# Designing a minibinder for Drosophila INAD

The target was the inactivation-no-after-potential D protein (INAD) of Drosophila melanogaster, possibly just one domain of it, together with a kon-tiki peptide.

Target sequence: LEKFNVDLMKKAGKELGLSLSPNEIGCTIADLIQGQYPEIDSKLQRGDIITKFNGDALEGLPFQVCYALFKGANGKVSMEVTRPKPGSGGSGSLVPRLLRRNQYWV

Starting binder sequence: MSEKEKKRLKKFYEALSNLFDQKEPDDALFVKAMADFLWKSREKFSDDEEFIEAMKELKNAKKEGDLIKYAKKFLKAMKDFLEANQ

In silico complex, binder last:
């Protein structure tokens, strides 16, 4: 597993462009839109797991709480991220079926 | 509750209160998810009968109109708990 941080300044009215799917250790990036923040464009990709958001561990939180934390953030945003290595997470790379029904973008 | 736990709970309140004030779609369901989550560790809040009752009412709400009503009540009780435990 690769671990890294992403820090950026979030502007009001400008979404991060991330669609999140919760799991046992955090929020997996199920999808993302390029072009919003260069810090996100350059560092984040589908399958990355956000494990901490602005100092709050996301492990074990319900999706709705995680979503609220992301949605309410403006200004300084700091994320701790874990990236599964190729092959080590192959069987665990399944995105929950929430994508078919979940249109919650942060 | 430790100071770290109080600070974390306050951040949760602020996030959910903001989401609810913005009238985001399904806002009451998001607040209910917090009540369900806190209910699992309800012994931490057992001295605040109003907060416990608000959690229970929201957790058990079945009608959409009741959901909104009890979400408002829960957020108020959560705020009051946090202010009393600063």
């Amino acid at each position: 597993l690769e671990k890294f941080n992403v820090d950026l300044m979030k502007k009001a009215g400008k979404e991060l462009g991330l669609s999140l799917s919760p799991n046992e250790i955090g929020c997996t990036i199920a999808d993302l839109i390029q072009g919003q923040y260069p810090e996100i464009d350059s560092k984040l990709q589908r399958g990355d797991i956000i494990t901490k958001f602005n100092g709050d561990a996301l492990e074990g939180l319900p999706f709705q709480v995680c979503y609220a934390l992301f949605k309410g953030a403006n200004g300084k945003v700091s994320m701790e991220v874990t990236r599964p290595k190729p092959g080590s997470g192959g069987s665990g790379s399944l995105v929950p079926r929430l994508l078919r029904r979940n249109q919650y973008w942060v | 509750m430790s100071e770290k736990e109080k600070k974390r709970l306050k951040k949760f309140y602020e996030a959910l209160s903001n989401l609810f004030d913005q009238k985001e779609p399904d806002d009451a369901l998001f607040v209910k998810a917090m009540a369900d989550f806190l209910w699992k560790s309800r012994e931490k809040f057992s001295d605040d009968e109003e907060f416990i009752e608000a959690m229970k009412e929201l957790k058990n709400a079945k009608k959409e109109g009741d959901l909104i009503k009890y979400a408002k009540k829960f957020l108020k009780a959560m705020k009051d708990f946090l202010e009393a435990n600063q």

All structures and outcomes here came from computer prediction rather than measurement, and real binding may differ.

## Around the binder's first helix

The first mutant, K11N/N18Y/A33D, was predicted to perform far worse than the starting design, which served as the template. In that template, the binder's Lys11 formed a salt bridge with the target's Asp56 and a hydrogen bond to the backbone of its Asn54. The binder's Asn18 grazed the target's Gly72, and Ala33, on the binder's second helix, rested against the target's Gln64. The mutant could not be placed reliably on the target. Losing the salt bridge or putting a charge beside Gln64 may have hurt, but no single replacement could be blamed.

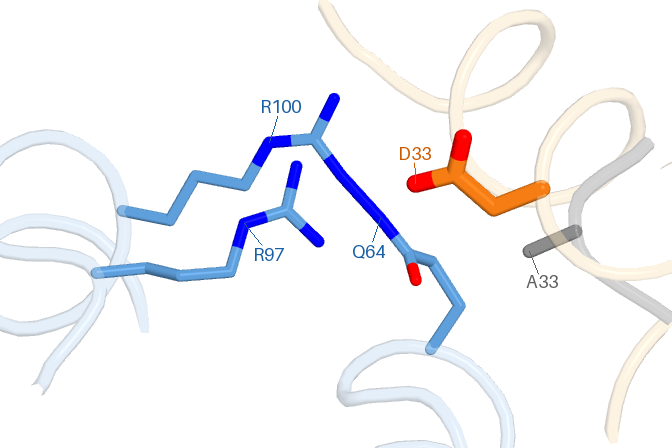
A33D near the target's Gln64, Arg97 and Arg100, with the old side chain in gray, the new one in orange and target residues in blue. Throughout, dashed lines are the polar contacts of just the one model drawn; only those that persist from model to model count as bonds in the text.

When L19V was modeled, the complex was destabilized. Leu19, on the binder's first helix, had lain against the target's Tyr67 and Ala68, whereas valine reached only Ala68. Valine is also hydrophobic, but it is shorter and branches close to the backbone, so it probably covered too little of the target's helix. Leucine stayed.

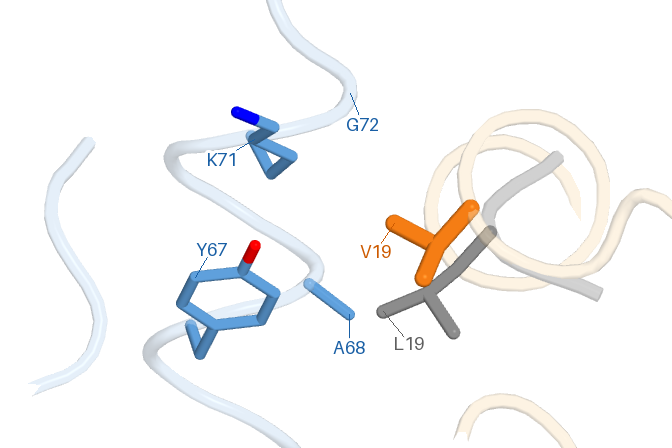
L19V beside the target's Tyr67, Ala68, Lys71 and Gly72.

Incorporating K11L reduced the predicted affinity. Leucine can form neither a salt bridge nor a side-chain hydrogen bond, and it only brushed the target's Asn54 and Asp56. Farther along the helix, the binder's Asn18 and Leu19 gained contact with the target's Gly72 and Lys71 respectively, while its Ala15 lost the target's Ala68. Those shifts apparently did not make up for removing the charge pair, and the replacement was dropped.

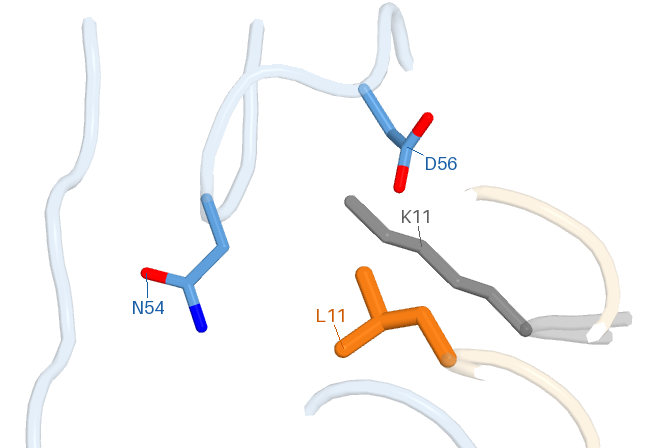
L11 after the K11L replacement, shown with the old lysine and the target's Asn54 and Asp56.

The R8K variant also lost predicted affinity. The binder's Arg8 had donated a hydrogen bond to the backbone of the target's Ala57, but lysine made only glancing contact with that residue and the neighboring Asp56. Since the positive charge was kept, the loss may have come from lysine's failure to hold on to this loop. The template was unchanged.

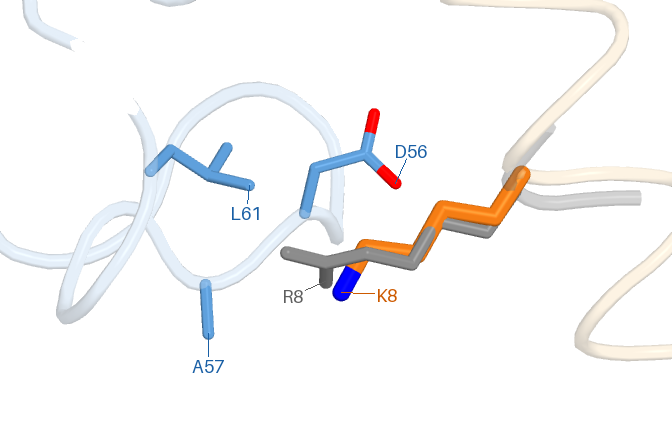
R8K next to the target's Asp56, Ala57 and Leu61.

## The binder's loops and flanking helices

Against the template, K23G likely won on binding. Position 23 lay in the loop between the binder's first two helices, and neither lysine nor glycine touched the target consistently, so contacts did not explain the gain. Glycine can adopt backbone angles that strain other residues and may have eased the turn. This mutant became the template.

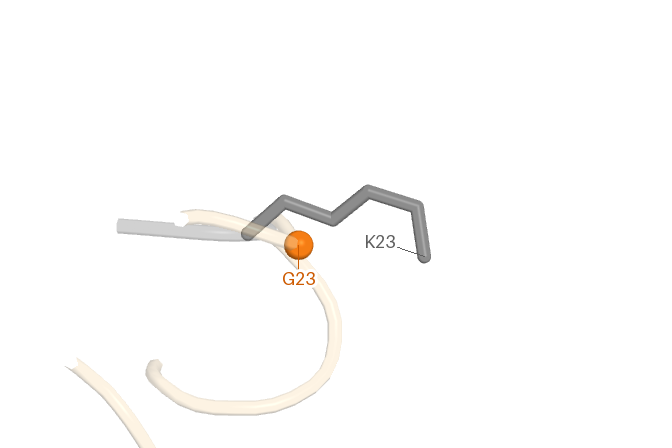
K23G in a binder loop, with no target residue near enough to be drawn.

With R8W/K11H/A15F in place, the target was predicted to be engaged far worse than by the template. The replacements removed the binder's Arg8 and Lys11, which had bonded to the target's loop from Asn54 to Ala57, and the small Ala15, which had fitted against the target's Ala68 and Leu69. No dependable binding arrangement emerged. Putting rings on successive turns of the helix plausibly crowded the interface while also sacrificing polar bonds, though the individual effects could not be separated. None was kept.

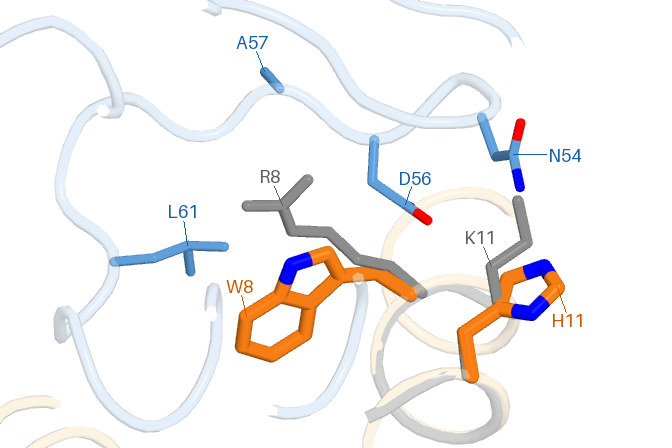
R8W and K11H, with the mutant overlaid on the earlier design's pose, near the target's Asn54, Asp56, Ala57 and Leu61.

The S41N mutant underperformed the template in the prediction. Neither residue at this position on the binder's second helix made lasting contact with the target, and the only contact change was a new one between the binder's Leu19 and the target's Lys71. That left the decline unexplained, and serine was retained.

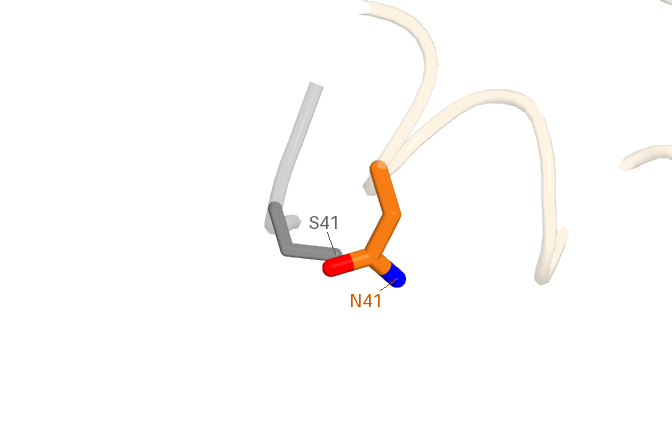
S41N on the binder's second helix, with no target residue within drawing range.

When K11R/F37Y/K63D was modeled, the complex was stabilized. The binder's Arg11 kept the salt bridge to the target's Asp56, although the bond to Asn54 was absent in this model. On the second helix, Tyr37 covered the target's Leu61 and Pro62 as phenylalanine had. Position 63, in a binder loop, stayed clear of the target.

Contacts also shifted along the first helix. The binder's Phe12 traded the target's Val65 for Asp56, and its Ala15 traded Ala68 for Gly72. The binder's Asn18 gained a hydrogen bond to the Gly72 backbone, while Arg8 lost its bond to the target's Ala57. The gain could not be assigned to any one replacement, and all three entered the template.

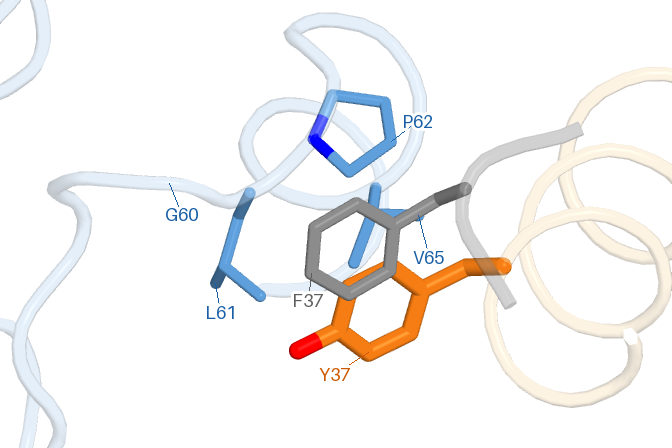
F37Y beside the target's Gly60, Leu61, Pro62 and Val65.

## Facing the target's Lys71 and Asp56

Incorporating L19K lowered the predicted affinity. The binder's Leu19 had been touching the target's Ala68 and Lys71, whereas lysine met only Tyr67. The rest of the helix reverted toward its earlier contacts, giving up the hydrogen bond from the binder's Asn18 to the target's Gly72. A positive charge near the target's Lys71 may have been unwelcome. Taken with the valine result, this suggested that the site suited a nonpolar side chain with leucine's reach, and Leu19 remained.

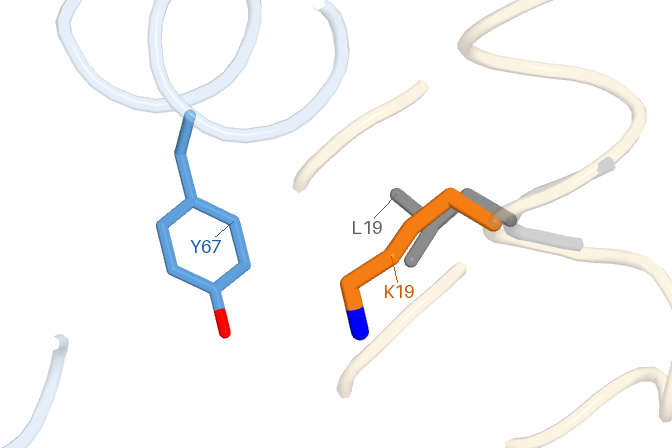
L19K near the target's Tyr67, with the previous binder overlaid on the new pose.

The R11N variant was likewise expected to lose affinity. Asparagine hydrogen-bonded to the target's Asp56 but could not replace the salt bridge. The binder's Arg8 recovered its bond to the target's Ala57, and Ala15 slipped away from the target's Gly72. With both a nonpolar and a neutral polar residue having fallen short at position 11, a long, positively charged side chain seemed to be what mattered. Arginine was kept.

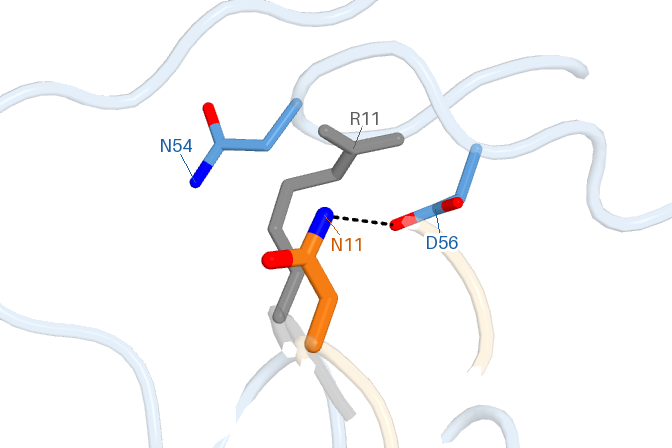
R11N opposite the target's Asn54 and Asp56.

## The second helix and the target's Gln64

Against the template, A33K likely lost on binding by a wide margin. Lysine still touched the target's Gln64, as alanine had, but on the binder's first helix Phe12 lost the target's Asp56 and Ala15 lost Gly72. A charge at this spot may have disturbed how the whole binder sat, although the local contact offered no clear explanation. Alanine stayed.

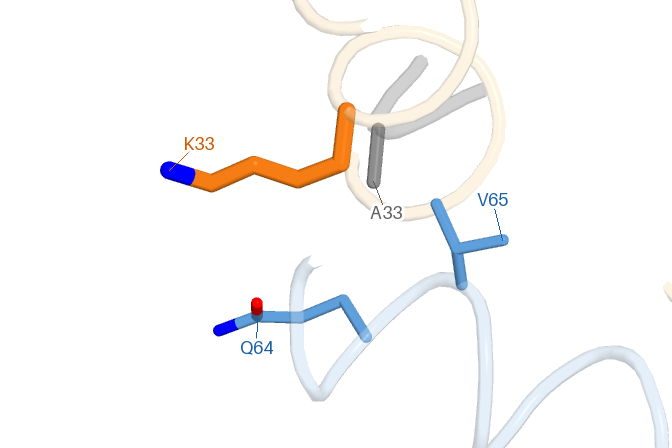
A33K beside the target's Gln64 and Val65.

With F30L in place, the target was predicted to be engaged better than by the template. The binder's Leu30 preserved phenylalanine's contacts with the target's Gln64 and Tyr67 and added Ala68. The binder's Leu19 now also reached the target's Gly72, and its Asp27 formed a salt bridge with the target's Lys71. Replacing a rigid ring with a smaller hydrophobic side chain probably let the helices settle together more closely. This mutant became the new template.

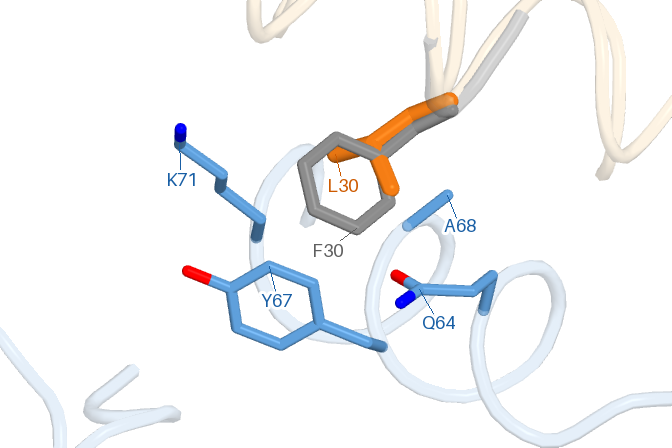
F30L among the target's Gln64, Tyr67, Ala68 and Lys71.

## The hydrophobic patch and its rim

In the prediction, F12V performed far below the template. The ring of the binder's Phe12 had spanned the target's Asp56, Leu61 and Leu69, and valine retained only Leu69. The binder's Arg8 picked up contact with Leu61, but its Asn18 and Leu19 no longer nestled against the target's Gly72, and the salt bridge from Asp27 to the target's Lys71 disappeared. Unlike position 30, this site appeared to need its bulk, perhaps to anchor the whole helix. Phenylalanine was retained.

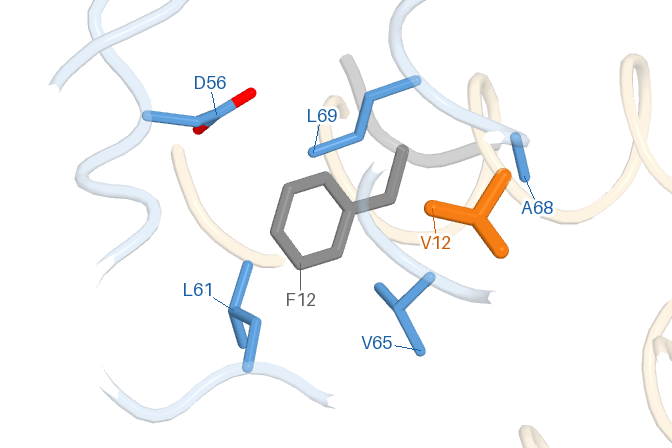
F12V facing the target's Asp56, Leu61, Val65, Ala68 and Leu69.

When A33Y was modeled, the stability of the complex was essentially unaffected. Tyrosine lay against the target's Gln64 just as alanine had and found no new partner. Because so large a residue was tolerated, the earlier trouble with lysine probably owed more to charge than to size. The template kept Ala33.

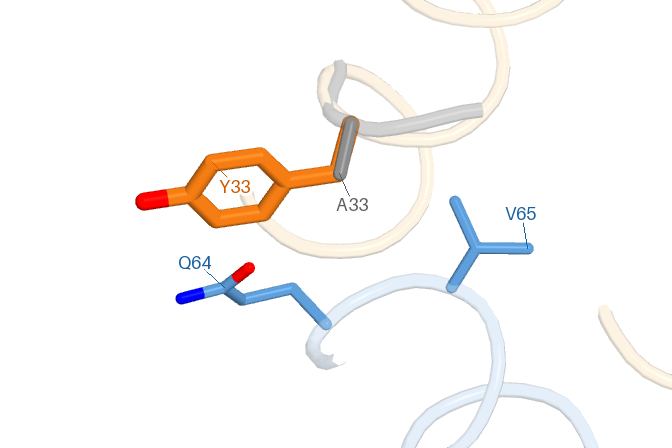
A33Y next to the target's Gln64 and Val65.

Incorporating N18H made little difference to the predicted affinity. Histidine, which can also donate a hydrogen bond, preserved the binder's link to the backbone of the target's Gly72 and extended to its Asn74. The added contact brought no evident benefit, so asparagine remained.

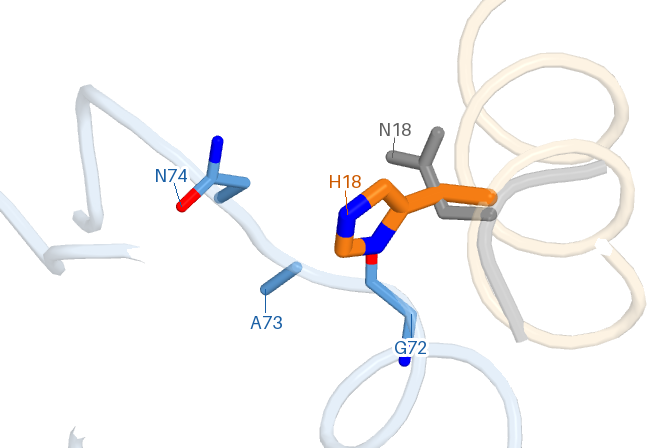
N18H near the target's Gly72, Ala73 and Asn74.

The R8T variant was expected to keep roughly the template's affinity. In this template, the binder's Arg8 no longer bonded to the target's Ala57 and simply leaned on Asp56. Threonine maintained that contact and added a hydrogen bond to Asp56. Lysine had been tried when there was still an Ala57 bond to lose, and it had formed no substitute, which may explain the different outcomes. Threonine was not carried forward.

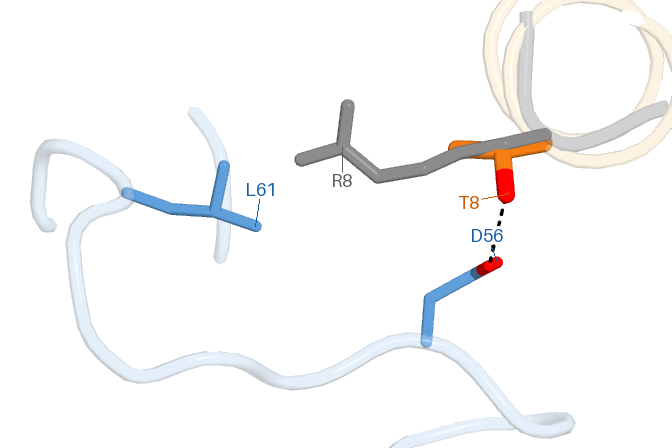
R8T beside the target's Asp56 and Leu61.

## The assembled complex

The best design overall was the template obtained with F30L, which carried K11R/K23G/F30L/F37Y/K63D relative to the start. It was predicted to bind far better than the starting design, and its interface was modeled with confidence. In this complex, the binder's Arg11 both paired with the target's Asp56 and hydrogen-bonded to the backbone of its Asn54.

Final binder sequence: MSEKEKKRLKRFYEALSNLFDQGEPDDALLVKAMADYLWKSREKFSDDEEFIEAMKELKNAKDEGDLIKYAKKFLKAMKDFLEANQ

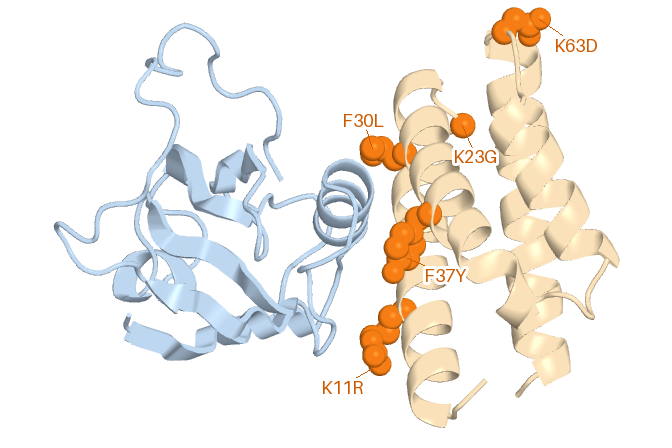
The whole final complex, with the target in pale blue, the binder in pale orange and the side chains that differ from the start as orange spheres.

## What this target wants

The predictions favored a binder that laid two helices over the target's surface from Leu61 to Gly72. On the first helix, they favored a large hydrophobic residue at position 12, with phenylalanine covering the target's Leu61 and Leu69, and leucine at position 19 against its Ala68, Lys71 and Gly72. On the second helix, leucine suited the target's Gln64, Tyr67 and Ala68 better than phenylalanine did at position 30. The binder's Ala15, Met34 and an aromatic residue at position 37 completed the nonpolar surface, though none was tested alone.

Around that surface, the models favored arginine or lysine at binder position 11 to pair with the target's Asp56. The best design also had a hydrogen-bond donor at position 18 for the backbone of the target's Gly72, and Asp27 opposite its Lys71. Position 18 accepted histidine, position 33 accepted tyrosine, and position 8 accepted threonine in the final background. Away from the target, glycine was preferred to lysine at position 23, and serine to asparagine at position 41.

The predictions argued against shrinking the binder's Phe12 or Leu19, removing the positive charge at position 11, placing lysine at positions 19 or 33 or in place of an Arg8 bonded to the target's backbone, and crowding the first helix with several new rings at once.